User: The target is oxidized purine nucleoside triphosphate hydrolase.

Target sequence: MIEATLCYIISEDKVLLQKKRKGLFGEGKWNAPGGKLENGETAEQCAIREVYEETGLMVKHLQFVGNLYFFVEQYLDQVVYVFKANEFEGSVTQGDEGELKWFELKSIPYEEMWEDDRYWLPLLLKGKKFVGKFYFSKGYAKLLQKELYTE

Starting binder sequence: MKEIKEALLNSLDFILESPGEKANVVTAIKFMITMVSDDEEAIEKVIEKIKKIDSKEEIKEAVKEFINQ

The predicted pose of the binder on its target:
Amino acid sequence: MIEATLCYIISEDKVLLQKKRKGLFGEGKWNAPGGKLENGETAEQCAIREVYEETGLMVKHLQFVGNLYFFVEQYLDQVVYVFKANEFEGSVTQGDEGELKWFELKSIPYEEMWEDDRYWLPLLLKGKKFVGKFYFSKGYAKLLQKELYTE
Amino acid sequence: MKEIKEALLNSLDFILESPGEKANVVTAIKFMITMVSDDEEAIEKVIEKIKKIDSKEEIKEAVKEFINQ
């Protein structure tokens, strides 16, 4: 079981997404900057570190807005802490994990993202907190079942 | 509201089994509680109690008791 973060950086009606490059999990899909927690890290510390490493940005005042639970073959595979940030310093620099691009909030590329994102990312964009449980087939090939709770 | 509270309590089982730091467990619990309660003072009181509890079963009972008030 893995613990990981996602941090949606939002500026002027755009969100920063990263397209995973060849050879990485999720190759060719857009996602928020993020990654696995390291030993002794809080989820917030992980989110800040991963954003800096992947984008060059130093995010501030993170909001914890969602908690996701991913099941594969009926076993809990991953817990994800989802953050949103509207404040940051620095300029985007390309990291080693893939292409970075600002997308308009009305033009988010859901068809090039993990199948679950279309259900919870709109809640984040509306400023709503959520807890999601998503059940995938082996290898995250297909979303089989979802449970989504929001305020 | 009953279904949301039950679903959040079931998610607690997975949070408590997490290999992560207790601070992250507490953060996740606080997040869940804020989804069903607006009573900031009561929330902080139960969170401070949970920080001092080592037993996963006692933590779960404390959260369940708070949510079902």
């Amino acid at each position: 079981m893995i613990e990981a973060t996602l941090c949606y950086i939002i500026s002027e009606d755009k969100v920063l997404l990263q397209k995973k490059r060849k050879g990485l999990f999720g190759e060719g899909k857009w996602n928020a900057p993020g990654g696995k927690l390291e030993n002794g890290e809080t989820a917030e510390q992980c989110a800040i570190r991963e954003v800096y490493e992947e984008t060059g940005l130093m995010v501030k005042h993170l909001q914890f807005v969602g908690n996701l639970y991913f099941f594969v073959e009926q076993y809990l595979d991953q817990v994800v802490y989802v953050f949103k940030a509207n404040e940051f310093e620095g300029s985007v620099t390309q990291g080693d994990e893939g292409e970075l691009k600002w997308f308009e909030l009305k033009s988010i590329p859901y068809e090039e993202m993990w199948e679950d994102d279309r259900y919870w990312l709109p809640l984040l964009l509306k400023g709503k907190k959520f807890v999601g449980k998503f059940y995938f087939s082996k290898g995250y090939a297909k979303l089989l079942q979802k449970e989504l709770y929001t305020e | 509201m009953k279904e949301i509270k039950e679903a959040l309590l079931n998610s607690l089982d997975f949070i408590l089994e997490s290999p992560g730091e207790k601070a992250n467990v507490v953060t996740a619990i606080k997040f869940m509680i804020t989804m069903v309660s607006d009573d900031e003072e009561a929330i902080e009181k139960v969170i401070e109690k949970i920080k001092k509890i080592d037993s996963k079963e006692e933590i779960k009972e404390a959260v369940k008791e708070f949510i079902n008030q």

Advisor: Every structure and outcome here is a model's prediction, untested by experiment.

User: In the first round, might the binder edits E17->Q, S18->R and F31->L be expected to weaken binding?

Advisor: Yes, poorer binding is expected, so the starting design remains the baseline. There, binder E17 grazes target M1, S18 hydrogen-bonds to target E3, and F31 lies against target F64 to N67 and K129 to V131. The variant cannot be placed reliably. Leucine may cover that broad patch less well than a ring, but the edits cannot be separated.

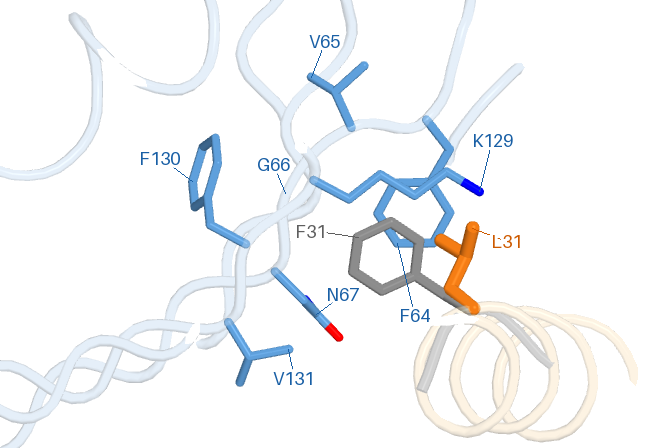
F31->L overlaid on the earlier pose near target F64 to N67 and K129 to V131, with the old side chain gray, the new one orange and target residues blue. Each close-up shows one of several predicted models, with close polar atoms joined by dashes; the discussion ignores those that don't recur across predictions.

User: Do A7->T, S18->Q and N24->T give better affinity than the baseline has?

Advisor: No, predicted affinity is far poorer, and the edits are dropped. In the baseline, binder A7 rests against target Y149, and N24 hydrogen-bonds to the backbone of target E41 and A43. The variant has no dependable pose. Branched threonine may suit these helical sites poorly, though S18->Q could also contribute.

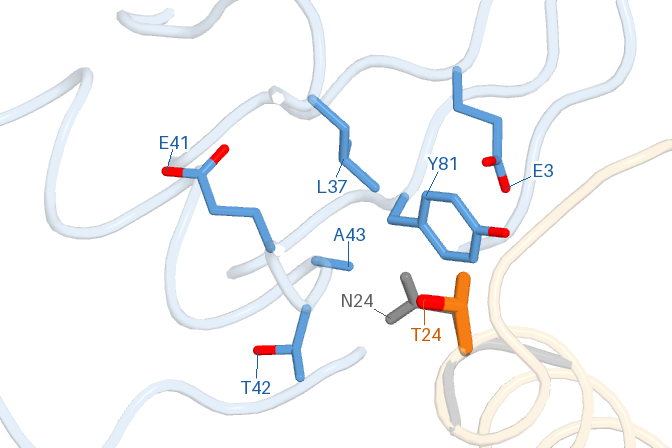
N24->T overlaid on the earlier pose near target E41, T42 and A43.

User: Claim: the variant with A7->L, S11->A and F14->K is a better binder than the baseline. Agree or disagree?

Advisor: Disagree; it is predicted to bind far worse and is discarded. Baseline S11 hydrogen-bonds to target K133, and F14 meets target Y69, F71 and L76. The variant's placement is uncertain. Leucine might crowd target Y149, or lysine might be unwelcome near target K133.

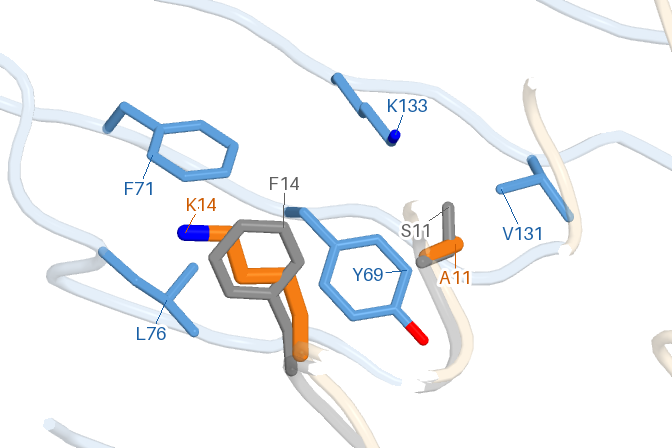
F14->K and S11->A overlaid on the earlier pose near target Y69, F71, L76 and K133.

User: Rate I15->L with S18->V as a modification to binding.

Advisor: Strongly beneficial, by prediction, and this becomes the baseline. Binder L15 touches target Y69, as isoleucine does. V18 trades serine's hydrogen bond to target E3 for close contact with target M1, E3 and V79. A compact nonpolar group plausibly fits that spot better, although leucine may share the credit.

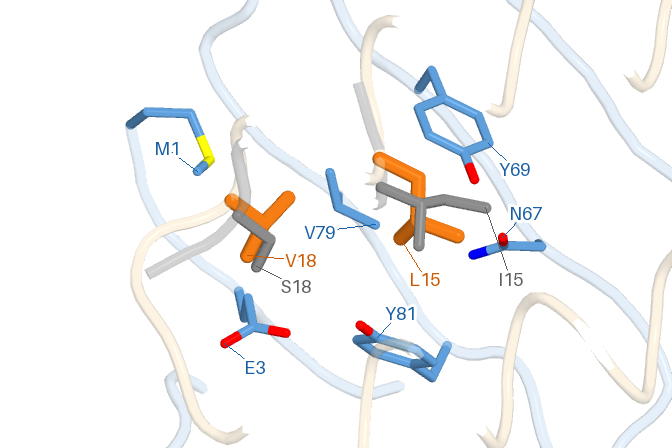
S18->V and I15->L beside target M1, E3, Y69 and V79.

User: Is the variant with N10->K and T34->E worse at binding than the baseline?

Advisor: Yes, it is computed to be worse, so neither edit stays. Binder position 10 only brushes target K133 either way. E34 turns a glancing contact with target K129 into a salt bridge, but binder S11 and F14 lose target Y69, and binder E3 loses target Y149. The ion pair apparently fails to offset a looser first helix.

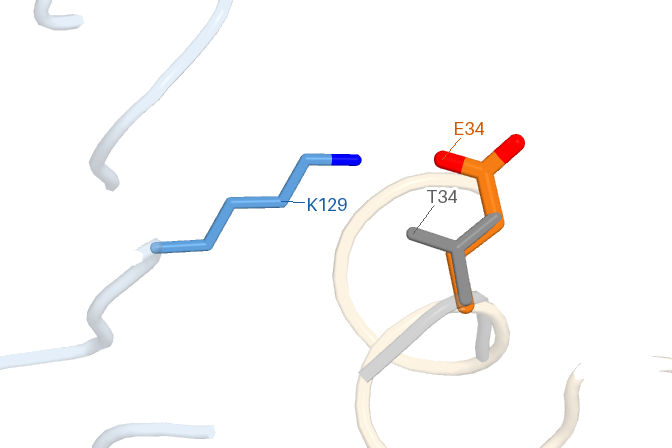
T34->E beside target K129.

User: Should L15->V and M35->T go into affinity maturation?

Advisor: No; together they are predicted to undermine binding severely. Baseline L15 contacts target Y69, while M35 reaches target K129, F130, V131 and T150. The variant finds no trustworthy pose. Shortening both side chains may remove too much support from this particular arrangement.

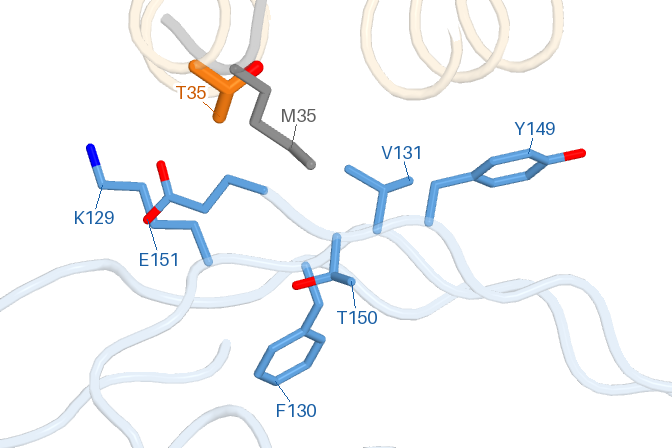
M35->T beside target K129, F130, V131 and T150.

User: Might S11->A, F14->E and P19->E be expected to make binding poorer?

Advisor: No; the prediction is better binding, and this is the new baseline. Binder A11 gives up serine's hydrogen bond to target K133. E14 keeps the ring's contacts with target Y69 and F71 but not K133, and E19 touches target M1 more lightly than proline does. These thinner contacts do not explain the gain. S11->A also features in the third round, which suggests its companions cause that loss.

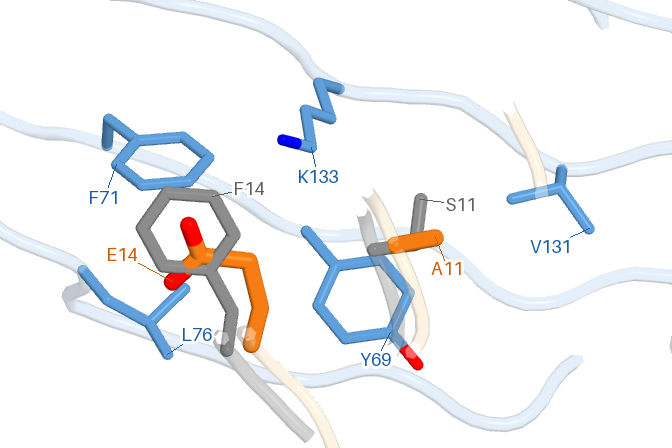
F14->E and S11->A beside target Y69, F71 and K133.

User: Do L15->V and D38->G improve on the baseline's affinity?

Advisor: No, modelled affinity is about equal, so the baseline stands. The pose shifts, and binder position 15 moves from target Y69 to M1. Binder I4 gains target T150 and E151, and A11 gains target Y69, while E14, V18 and E21 lose contacts. Position 38 makes no lasting contact either way. Gains and losses seem to cancel.

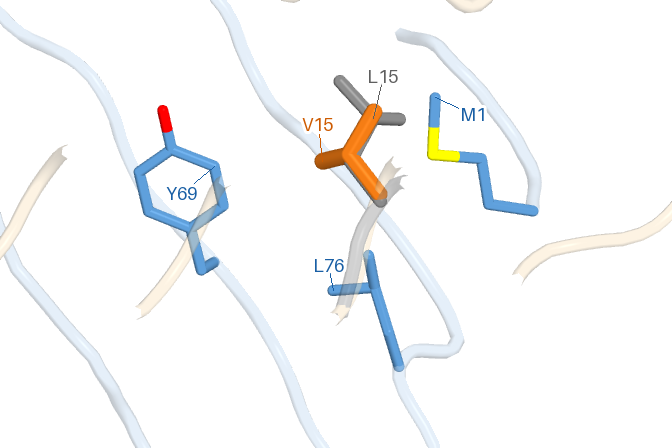
L15->V near target M1, Y69 and L76, with the old binder overlaid on the new pose.

User: Claim: the variant with L15->V, N24->K and E57->K binds better than the baseline. Agree or disagree?

Advisor: Agree, it is predicted to bind better and becomes the baseline. The pose shifts much as in the previous round, implicating the shared V15, which here only skims target Y69 and L76. Binder position 24 leaves target E41 to A43; its lysine hydrogen-bonds to the backbone of target M1 and lies along target E3. A positive charge plausibly suits that acidic neighbor, though K57, away from the interface, and the retained binder D38 may also matter.

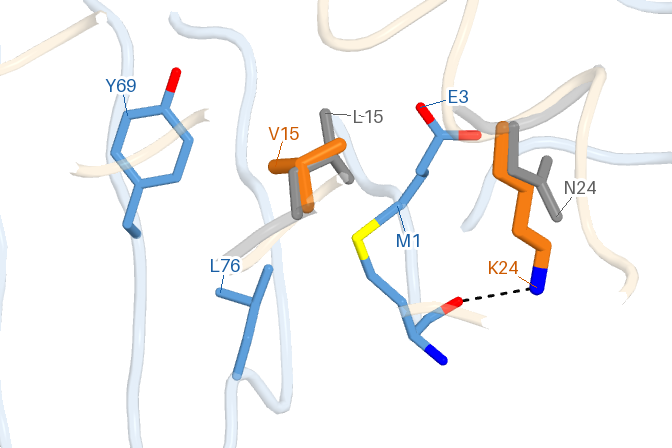
N24->K and L15->V near target M1, E3, Y69 and L76, with the old binder overlaid on the new pose.

User: Rate L9->V, D13->S and E40->K for their effect on binding.

Advisor: Most likely neutral, by prediction, and they are not kept. None of these positions steadily touches the target, before or after. Binder V15, V18 and E19 pick up contacts around target M1 and L76, to no apparent benefit.

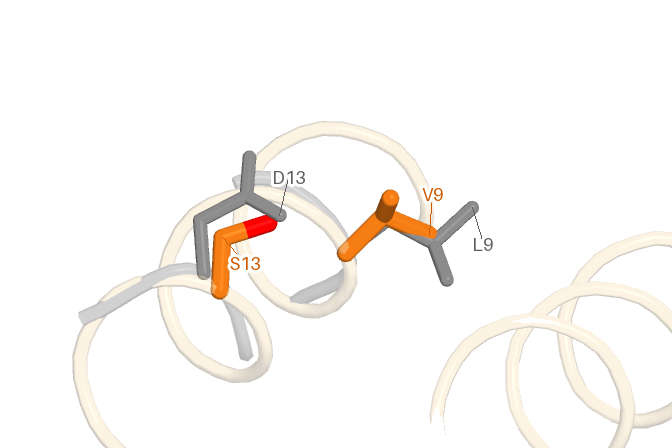
L9->V and D13->S, with no target residue close enough to draw.

User: Is the variant with E3->K, M35->T and E61->Q a worse binder than the baseline?

Advisor: No, they are predicted to be comparable, and the baseline holds. Binder position 3 still grazes target Y149, and 61 stays clear. T35 replaces methionine's broad contact with target F64, G66, N67 and K129 to V131 with a hydrogen bond to N67. The backbones of binder F31 and T34 gain bonds to target N67 and K129, respectively. These may compensate, so the cost of M35->T seems to depend on the surrounding design.

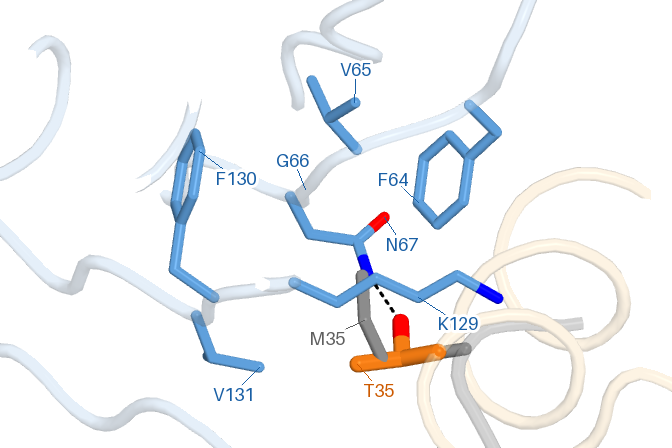
M35->T beside target F64 to N67 and K129 to V131.

User: Should I4->N, M35->Q and D38->L go into affinity maturation?

Advisor: No; they are expected to weaken binding greatly. Baseline I4 nestles against target Y149, T150 and E151, M35 spans its broad patch, and D38 forms a salt bridge with target K129. The variant's pose is unresolved. Turning two nonpolar contacts polar while removing an ion pair could explain this, but no edit is singled out.

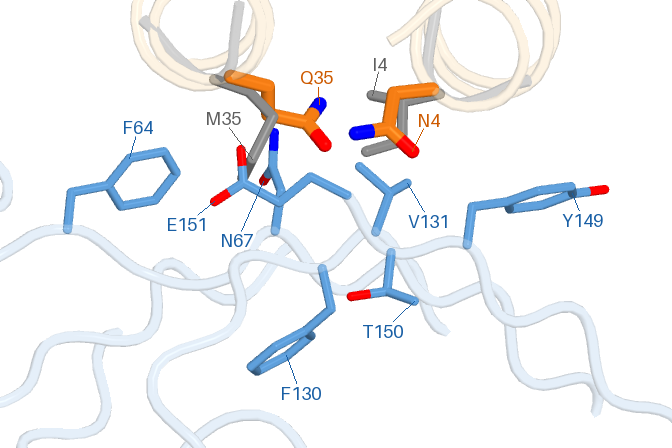
M35->Q and I4->N overlaid on the earlier pose near target F64, N67, V131 and Y149 to E151.

User: Might E3->K, E21->F and F31->V be expected to bind the target more poorly?

Advisor: Yes, much poorer binding is expected, and they are set aside. Baseline F31 sits among target A43, E44, F64, Y81 and F83, of which valine reaches only F64 and Y81. Binder T27 and A28 also lose target Y81, and F21 forfeits glutamate's hydrogen bond to the backbone of target M1. K3 still just skims target Y149. The missing ring is a plausible cause, in line with the first round, though E21->F may contribute.

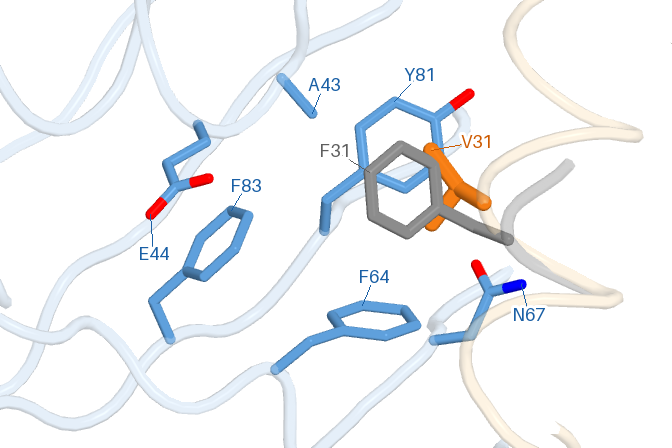
F31->V beside target A43, E44, F64, Y81 and F83.

User: Do E3->D, I4->V and K30->R give better affinity than the baseline has?

Advisor: No, computed affinity is about equal, so nothing changes. Binder D3 stays marginal, and V4 keeps target Y149 and T150 while losing E151. R30 drops lysine's salt bridge with target E44, and binder D38 loses its bridge to target K129. Neither pair looks essential, although new contacts near target M1 and L76 may compensate.

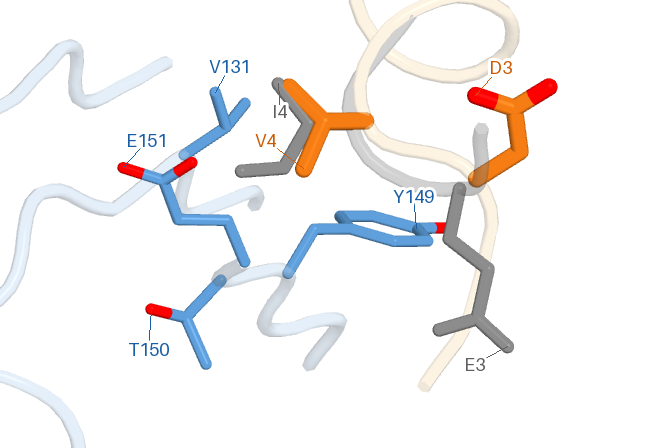
I4->V and E3->D beside target V131, Y149, T150 and E151.

User: Claim: the variant with T34->E and M35->T is a better binder than the baseline. Agree or disagree?

Advisor: Disagree; it is predicted to be about equal and is not adopted. Binder T35 again exchanges broad contact for a hydrogen bond to target N67. E34 keeps threonine's contact with target F64 and adds a backbone hydrogen bond to target K129, but brings its negative charge near target E44. Repulsion may offset the added bonding.

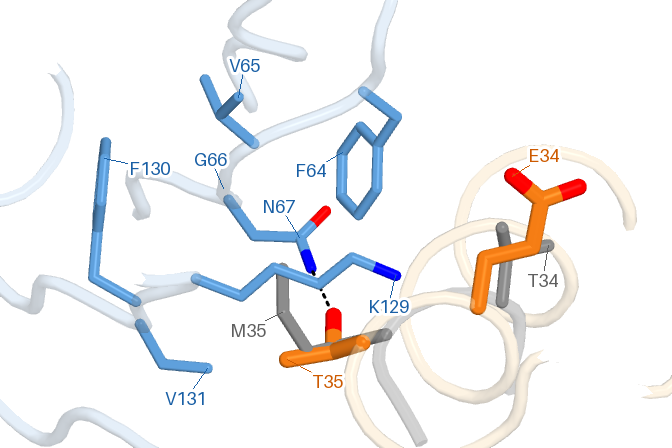
M35->T and T34->E beside target F64, N67 and K129.

User: Rate V18->I, K24->R and T34->V as a modification to binding.

Advisor: Most likely harmful, according to the predictions, so the baseline stays. Binder I18 keeps target M1 and adds L76, and V34 touches target F64 as threonine does. R24 remains against target E3 but loses lysine's hydrogen bond to the backbone of target M1. That is the clearest loss, hinting that positive charge alone is not enough here.

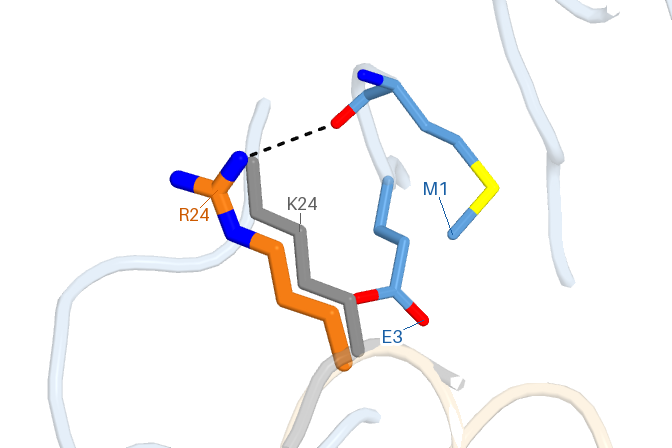
K24->R beside target M1 and E3.

User: Is the variant with A62->V and E65->D worse at binding than the baseline?

Advisor: No, predicted binding is comparable, and the edits are left out. Both sit on the binder's fourth helix, off the interface before and after. Binder M35 loses target G66 and N67, D38 loses its salt bridge, and F31 gains a backbone bond to target N67, with little net effect.

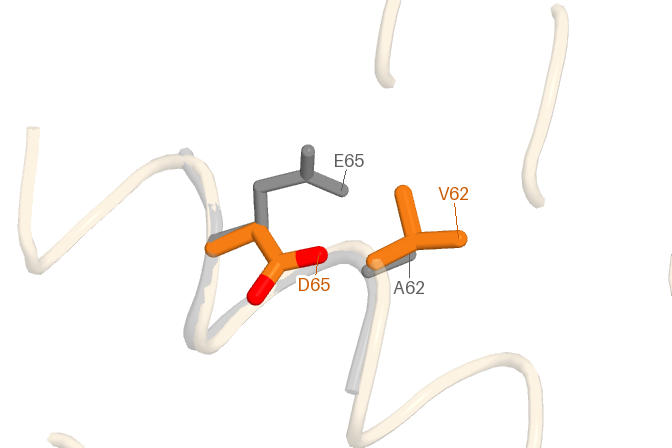
A62->V and E65->D, with no target residue near enough to show.

User: Which design is best overall, and what does this target want from a binder?

Advisor: The best is the baseline from the ninth round, which has a confidently modelled interface and is predicted to bind far better than the start. It carries S11->A, F14->E, I15->V, S18->V, P19->E, N24->K and E57->K.

Final binder sequence: MKEIKEALLNALDEVLEVEGEKAKVVTAIKFMITMVSDDEEAIEKVIEKIKKIDSKKEIKEAVKEFINQ

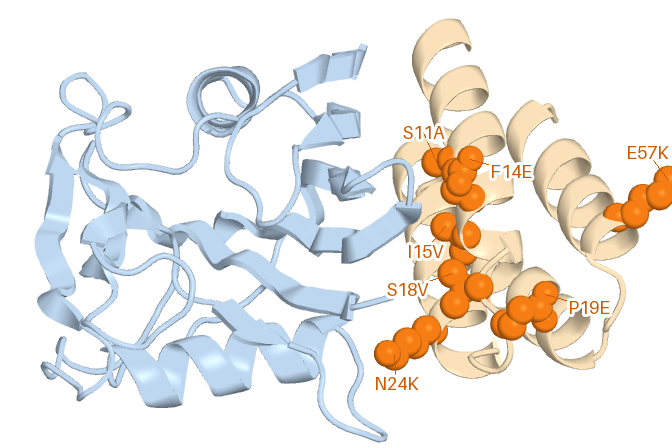
The whole final complex, with the target pale blue, the binder pale orange and side chains that differ from the start as orange spheres.

The predictions favor an interface carried by the binder's first two helices and the loop between them, though grouped edits make each preference an inference. The first helix needs nonpolar contacts: isoleucine or valine at 4 against target Y149 and T150, a small A7 by target Y149, L8 on target V131 and A11 on target Y69. Binder E14 serves beside target F71 and L76, and a compact V18 suits target M1.

On the second helix, the predictions favor an aromatic F31 among target F64, Y81 and F83, and K24 beside target E3, bonding to the backbone of target M1 as binder E21 also does. Position 35 accepts either methionine's broad contact or, in the final pose, threonine's hydrogen bond to target N67.

Avoid shrinking binder F31, enlarging A7, putting long polar side chains at 18, lysine at 14 or arginine at 24, and making 4 and 35 polar together, since each appears only in variants predicted to bind worse. Peripheral salt bridges and edits confined to the binder's far side show little predicted benefit.